How could a small helical protein cover a surface that was greasy in one place and charged in the next? This site placed aromatic and aliphatic side chains near a row of lysines and arginines, with acidic groups and exposed backbone close by. Any partner had to bury the nonpolar part while repaying the polar groups for the water they lost.

The target was a DUF3368 domain-containing protein from an Acidobacteriota bacterium, and the binder was a 68-residue minibinder. Nothing was measured at the bench: every structure and effect described here came from a structure prediction model.

The target sequence: MKVVIADASCLISLANINETELLRKLYPQVFVTPEVALEVGDSLPKWVNQRVSSNHSLIDQLTETLEIGEATSIALALELDDCLLIIDEKKGRRTAKQLGIEITGTFGIVMQGIDNDLLSDPSNVVARLERAGFRISDMLKAQMQSKIH

The starting binder: MSALEEFLAVLDFNPRLQRMFYDFLYRYAQAAEEGMSEEDERDLREEAREFLELYAEVRREFRRARRQ

This is the structural model for those sequences.
């Protein structure tokens, strides 16, 4: 079974739209690093598991260009078999892919939720995502709304 | 079944393929609005290639499953 490593932006965005349970509905195990947990703060669900990466030299190297949450998450992903890393930031995504890590973004997670009818409140999800800081093109808004009824 | 109908059905058949498609659409739309850098274009081309490779595999599986 595939496990997920979530980044802070995904968890914060899902919390802001009141869809935090979506990740538990899609994946049996959701991990964050302690650094990501600290960044998410009060929005961190109790059912999310924290896990430490011990590869300090890789983390130090990655933080030359990435935020600490991204660096620790990438290092953790390399320690786990068959994992999916949720990461939205361009440099982090490129780095993870170069290291052979399977990735996805927050939009992909939300669209999976819509396609599988897993959102607790699908109404106005487009507007809520935009309020949470996601810029969504008019084309993508039309796509999302055509799937929500 | 039309080509578009088959395309959408193949995406529904494989969750990884579906995630790759949505991730690509989001990133492409953002880059197009903000001004696409050479680095963005290179990244999107690579992702498109990876998607098409997996799509071909999944489509074969999808068509085999539909035969019976």
């Amino acid at each position: 079974m595939k496990v997920v490593i979530a980044d802070a932006s995904c968890l914060i965005s899902l919390a802001n739209i009141n869809e935090t349970e979506l990740l538990r509905k899609l994946y049996p195990q959701v991990f964050v690093t302690p650094e990501v947990a600290l960044e998410v703060g009060d929005s961190l669900p109790k059912w999310v598991n924290q896990r430490v990466s011990s590869n300090h030299s890789l983390i130090d190297q990655l933080t030359e260009t990435l935020e600490i949450g991204e660096a620790t998450s990438i290092a953790l992903a390399l320690e786990l078999d068959d994992c999916l890393l949720i990461i939205d930031e361009k440099k982090g995504r490129r780095t993870a892919k170069q290291l052979g890590i399977e990735i996805t973004g927050t939009f992909g997670i939300v669209m999976q939720g819509i396609d599988n009818d897993l959102l607790s409140d699908p109404s106005n999800v487009v507007a809520r995502l935009e309020r949470a800081g996601f810029r969504i093109s008019d084309m993508l808004k039309a796509q999302m709304q055509s799937k929500i009824h | 079944m039309s080509a578009l109908e088959e395309f959408l059905a193949v995406l529904d058949f494989n969750p990884r393929l579906q995630r790759m498609f949505y991730d690509f659409l989001y990133r492409y739309a953002q880059a197009a609005e903000e001004g696409m850098s050479e680095e963005d274009e290179r990244d999107l081309r690579e992702e498109a290639r990876e998607f098409l490779e997996l799509y071909a595999e999944v489509r074969r599986e999808f068509r085999r499953a539909r035969r019976q």

The binder's second helix lay across the nonpolar patch, and its third helix presented acids to the target's basic row. In each round, a script made edits to the parent sequence, meaning the best design up to that point.

Round one made the binder edits D23P and E39H. D23 had rested against target T104 and hydrogen-bonded to it and to the backbone of G105, while E39 had formed a salt bridge with target R94. Predicted affinity decreased sharply, and the model could not place the binder reliably. Proline lacks a carboxylate and tends to disrupt a helix, and histidine cannot supply a negative charge, so either could have been responsible.

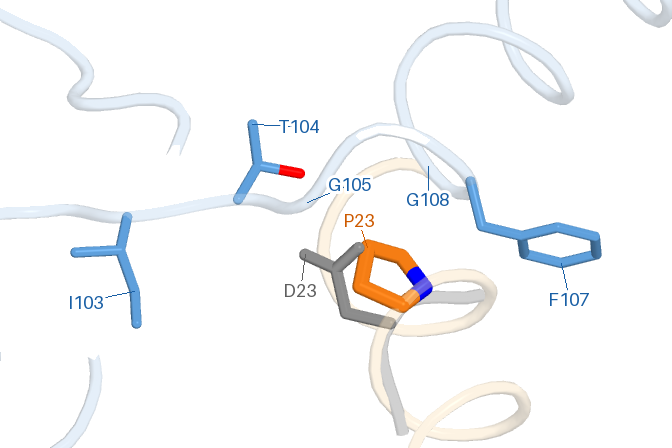
D23P near target T104 and G105, overlaid on the parent's pose, with the old side chain gray, the new one orange and target residues blue. Only one of the repeated predictions is pictured each time, with dashes for its possible hydrogen bonds; only those that persist from model to model count as bonds in the text.

Round two combined D23M, at the same hydrogen-bonding position, with E33D, where the binder's glutamate had leaned on target S137. This was a much poorer predicted binder, with no dependable pose. Methionine suits a helix well, so the loss of aspartate's polar bonds was a plausible cause, although the shorter acid at position 33 may have contributed.

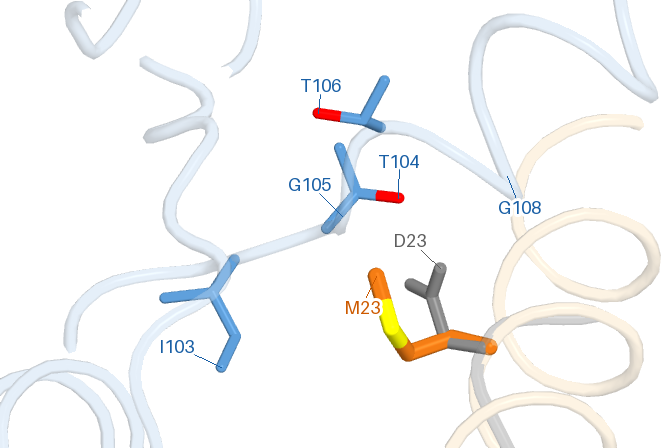
D23M beside target T104, G105 and G108, superimposed on the parent's pose.

In round three the edits were R16H and D43Y. Binder R16 had lain against target E102, and binder D43 had been salt-bridged to target R94. The variant was far inferior by the score, and its placement was uncertain. Both edits exchanged a charge for a largely neutral ring beside an oppositely charged partner, which probably eroded the electrostatic match.

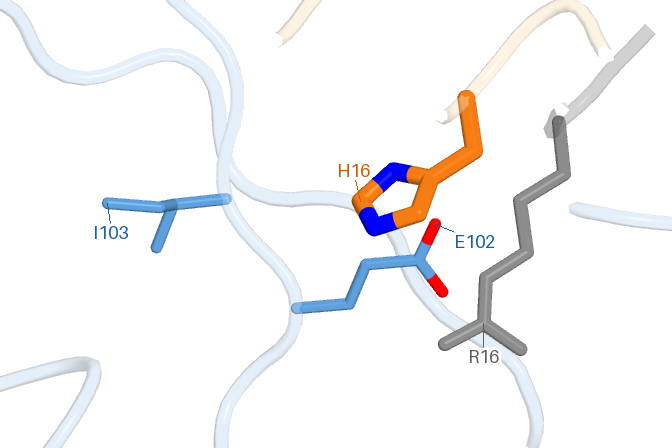
R16H with target E102 and I103.

Round four brought L25A and E47K, at binder residues that had only grazed target L140 and K97, respectively. Predicted affinity decreased steeply, leaving no trustworthy complex. Such light contacts did not explain so large an effect. The new lysine may have been repelled by the basic row, or the alanine may have weakened the binder's own packing.

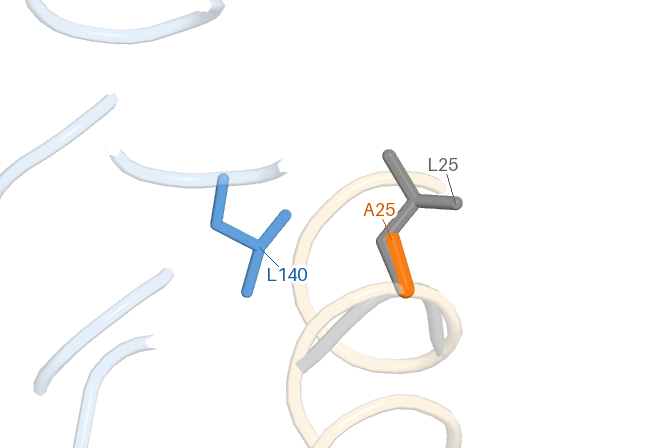
L25A and target L140, shown on the parent's pose.

Round five tried D23A with D43E, changing the binder aspartates that had held target T104 and G105 in one case and R94 in the other. By the score, the result was greatly inferior, and no convincing pose emerged. Glutamate preserved the charge at position 43, whereas alanine removed all side-chain hydrogen bonding at 23. That made D23A the likelier culprit, though a longer acid can also misalign a salt bridge.

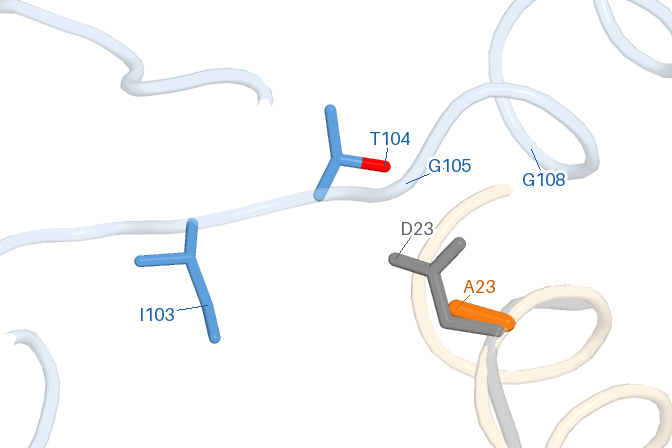
D23A near target T104 and G105, laid over the parent's pose.

L4E and Q18F came together in round six. Binder L4 had made no lasting contact with the target, and Q18 had hydrogen-bonded to target D115. The pair gave a far poorer predicted binder that the model could not dock with confidence. Phenylalanine could not keep that hydrogen bond, but its rigid bulk, or a new charge in the first helix, might equally have been the trouble.

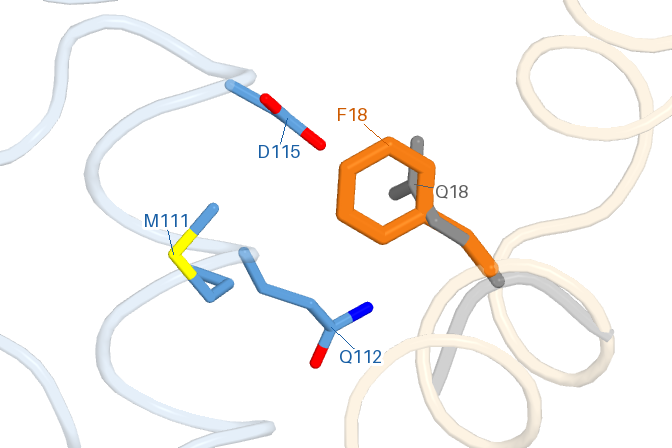
Q18F among target M111, Q112 and D115, overlaid on the parent's pose.

Round seven paired D23L with E34A. The binder's D23 had bonded to target T104 and G105, and its E34 had formed a salt bridge with target R135. There was a large decrease in predicted affinity, and the pose was unreliable. Leucine resembles aspartate in its branching but cannot accept a hydrogen bond, suggesting that shape alone was insufficient, although the salt bridge was removed at the same time.

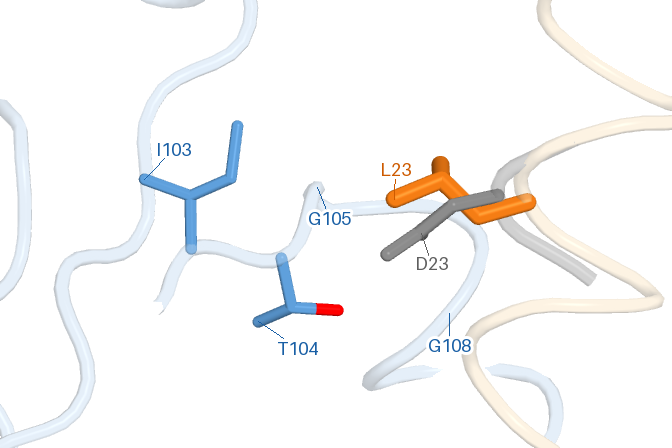
D23L against target T104, G105 and G108, placed on the parent's pose.

Round eight introduced L25K and D40L. Binder L25 had brushed target L140, and D40 had been ion-paired with target K90. This design was a much poorer predicted binder, without a settled position. A charge had arrived beside a nonpolar residue while an acid had left the basic row, and both changes were plausible liabilities.

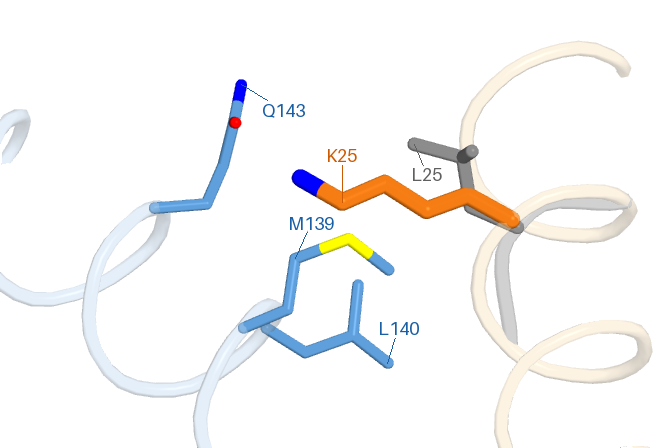
L25K near target M139, L140 and Q143, superimposed on the parent's pose.

For round nine the edits were Y22R and D23T. Binder Y22 had lain against target F107, M111 and D115, hydrogen-bonding to the last, while D23 had engaged T104 and G105. The variant proved far inferior by the score and had no credible pose. Arginine probably suited the nonpolar patch poorly, and threonine's hydroxyl offered neither the reach nor the charge of a carboxylate.

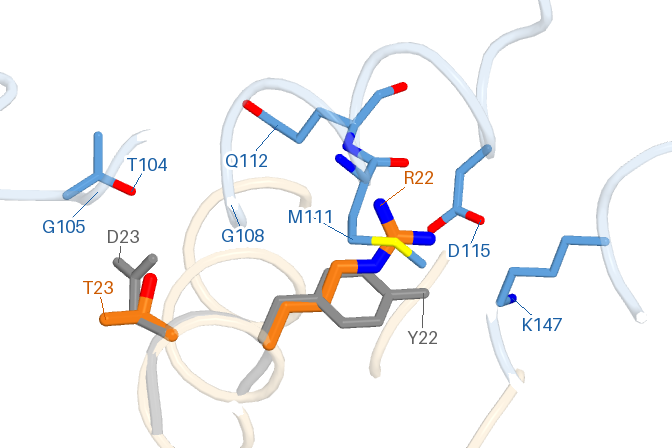
Y22R and D23T with target T104, G105, M111 and D115, shown on the parent's pose.

Round ten joined Y26V to E33D. The binder's Y26 ring had nestled against target F107, F134 and L140, and E33 had touched target S137. Predicted affinity decreased heavily, and the model found no firm arrangement. Valine was presumably too short to fill the space among those hydrophobic residues, though its effect could not be separated from that of E33D.

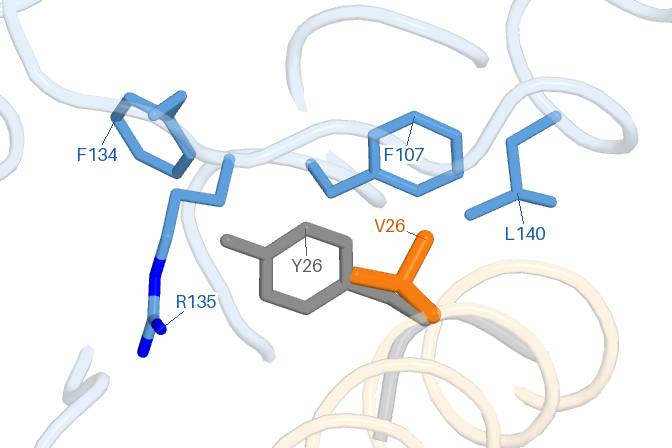
Y26V facing target F107, F134 and L140, overlaid on the parent's pose.

Round eleven changed two binder arginines, with R16Y and R19Y. R16 had rested on target E102. R19 had salt-bridged to that same acid, hydrogen-bonded to target Y27 and lain along L84, T104 and Q112. The outcome was a far poorer predicted binder with an uncertain pose. Arginine combines a flexible, partly nonpolar stem with a charged tip, and tyrosine probably could not do both jobs.

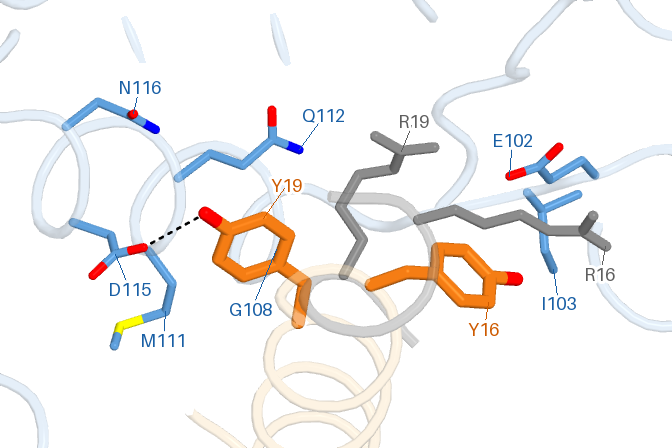
R16Y and R19Y near target E102, G108, Q112 and D115.

Round twelve made L8W and A29S. Binder L8 had had no persistent target partner, and A29 had sat against target L140. The variant was superior by the score and became the parent sequence, carrying both edits forward. W8 now reached target Q143, while S29 only skimmed S137 and L140. Elsewhere, binder Q18 settled against target D115 as Y22 lost its contacts there, and E33 left target S137. The larger ring may have helped by bringing the first helix into the interface, but neither edit was tested alone.

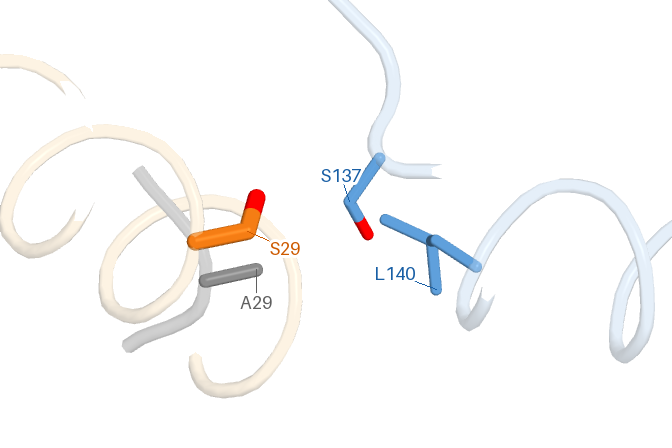
A29S beside target S137 and L140.

Round thirteen applied Q18L and Y22W to this parent. Binder Q18 had touched and hydrogen-bonded to target D115, and Y22 had covered target F107 and M111. Predicted affinity increased, and both edits were kept in a new parent sequence. L18 lay against target Q112 and D115, while W22 retained F107 and M111 and added L140, Q143, M144 and K147. Binder R19 gained a contact with target G108 and a hydrogen bond to Q112, although W8 lost Q143.

The broad indole probably buried more of the nonpolar patch, though leucine may have shared the credit. Evidently the hydrogen bond from position 18 was dispensable in this setting, so its loss was an incomplete explanation for round six.

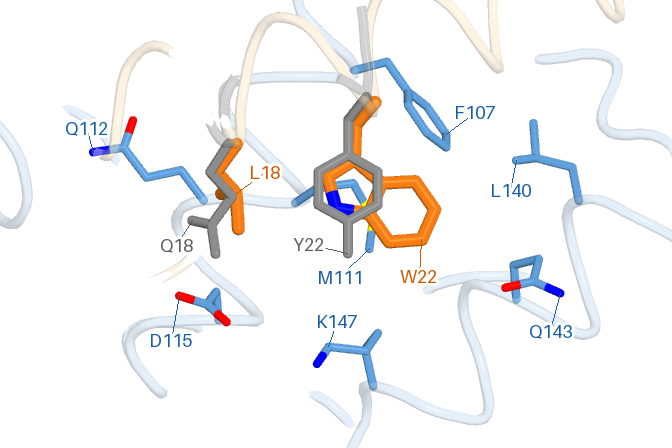
Y22W and Q18L with target F107, M111, Q112, D115, L140, Q143 and K147.

Round fourteen tested D12S and Y26M. Binder D12 had sat close to the like-charged target D115, and Y26 had contacted target F107, F134 and L140. The design was far inferior by the score and lacked a reliable pose. Removing a repulsion should, if anything, have helped, so suspicion fell on methionine, which is hydrophobic but offers no flat aromatic face.

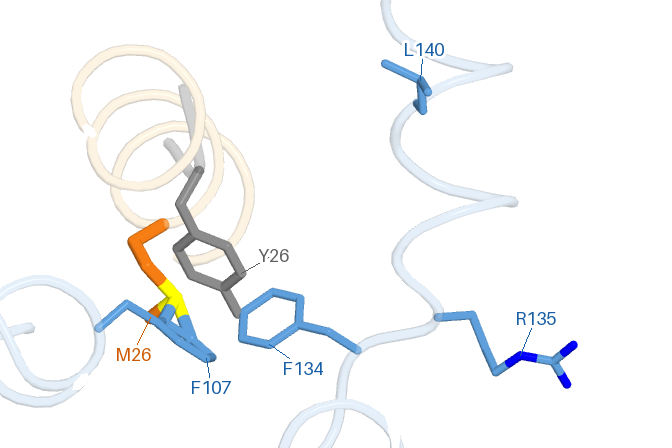
Y26M among target F107, F134 and L140.

Round fifteen coupled Y26M, at the same hydrophobic cluster, with E33Q. In this parent, binder E33 formed a salt bridge with target R135. A much poorer predicted binder resulted, again with no secure placement. The loss of the ring, of the charge, or of both could have accounted for it.

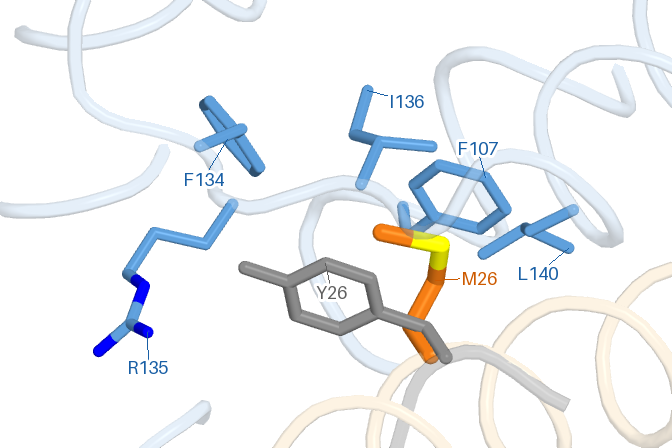
Y26M with target F107, F134, R135 and L140, laid over the parent's pose.

In round sixteen, Y26M was accompanied by E39Q, replacing the binder's ring against target F107, F134 and L140 and its acid against target R94. Predicted affinity decreased greatly, and the binder's position was unresolved. Y26M had now fared badly with three different partners, which suggested that the ring mattered without isolating its effect.

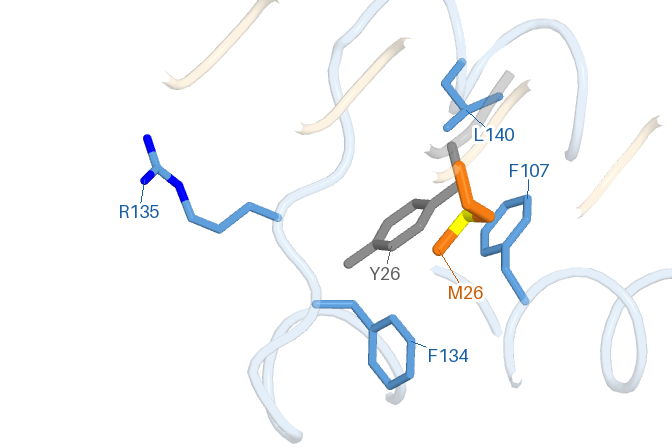
Y26M near target F107, F134 and L140, superimposed on the parent's pose.

Round seventeen put E33Q and E39Q together, at the binder glutamates bridging to target R135 and R94. This variant was far inferior by the score. The pose shifted and both salt bridges disappeared: Q33 merely brushed target A132, while Q39 still lay against R94. Binder W22 and L25 picked up target M139, and W8 traded K147 for Q143, but L18 lost target Q112 and R19 lost its packing against G108.

Glutamine is nearly the same size as glutamate, so charge probably helped hold the helices in register. Because Y26 was intact here, the two preceding results could not be blamed on methionine alone.

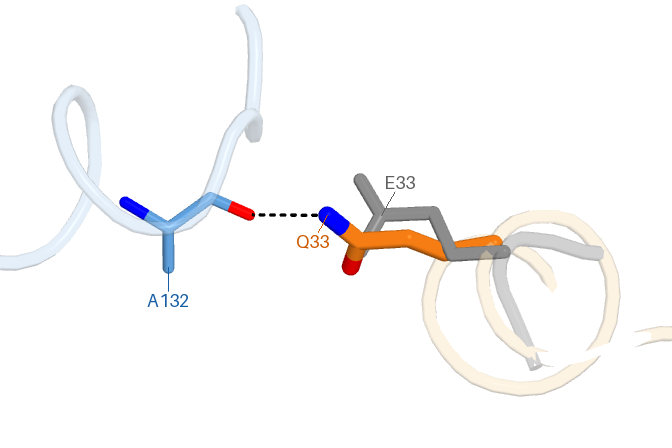
E33Q near target A132, with the parent binder laid onto the new pose.

Round eighteen made F24Y and Y28E, at binder positions that had no sustained contact with the target. Predicted affinity decreased by a wide margin, and no dependable complex was found. Interface contacts offered no explanation, although making these aromatic positions more polar may have disturbed the binder's own fold.

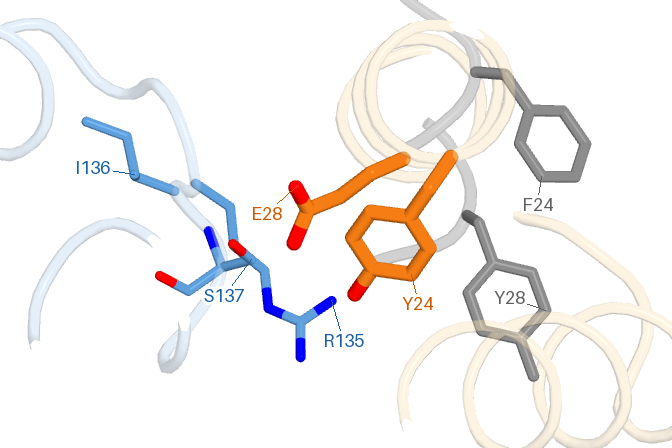
F24Y and Y28E with target R135, I136 and S137.

The best design overall came from round thirteen and carried L8W, Q18L, Y22W and A29S. It was a far better predicted binder than the starting design, and its interface was modelled with confidence.

The final binder: MSALEEFWAVLDFNPRLLRMFWDFLYRYSQAAEEGMSEEDERDLREEAREFLELYAEVRREFRRARRQ

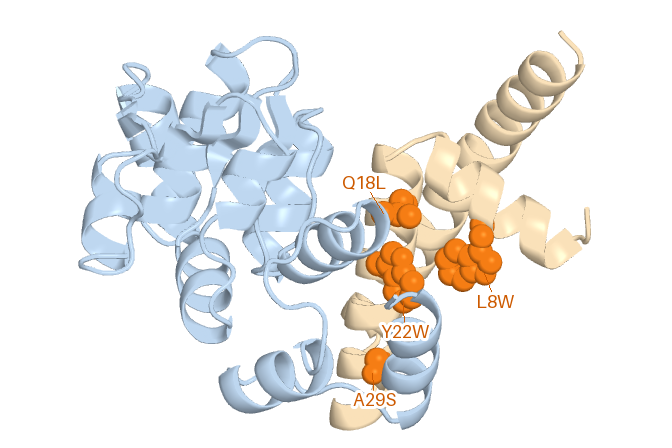
The final complex, with the target pale blue, the binder pale orange and the side chains that differ from the start as orange spheres.

What, then, did this target want? Allowing for the fact that edits always came in pairs, the predictions favored an aromatic center on the binder's second helix: tryptophan at 22, spread across target F107, M111, L140 and M144, and tyrosine at 26 against F107, F134 and L140. Binder W8, L18 and L25 extended that surface toward target K147, Q112 and L140, respectively.

Around the center, the predictions favored closely matched polar groups. These were binder D23, hydrogen-bonded to target T104 and the backbone of G105 and G108, and binder R19, bonded to target Y27, E102 and Q112, with R16 alongside. They also favored acids facing the target's bases: binder E33 for R135, E39 and D43 for R94, D40 for K90, and E50 for K97.

The changes to avoid, by these predictions, were replacing D23 or R19, giving up the ring at 22 or 26, and neutralizing the acids opposite the basic residues. Even binder positions away from the target, such as F24 and Y28, could not be assumed free to change.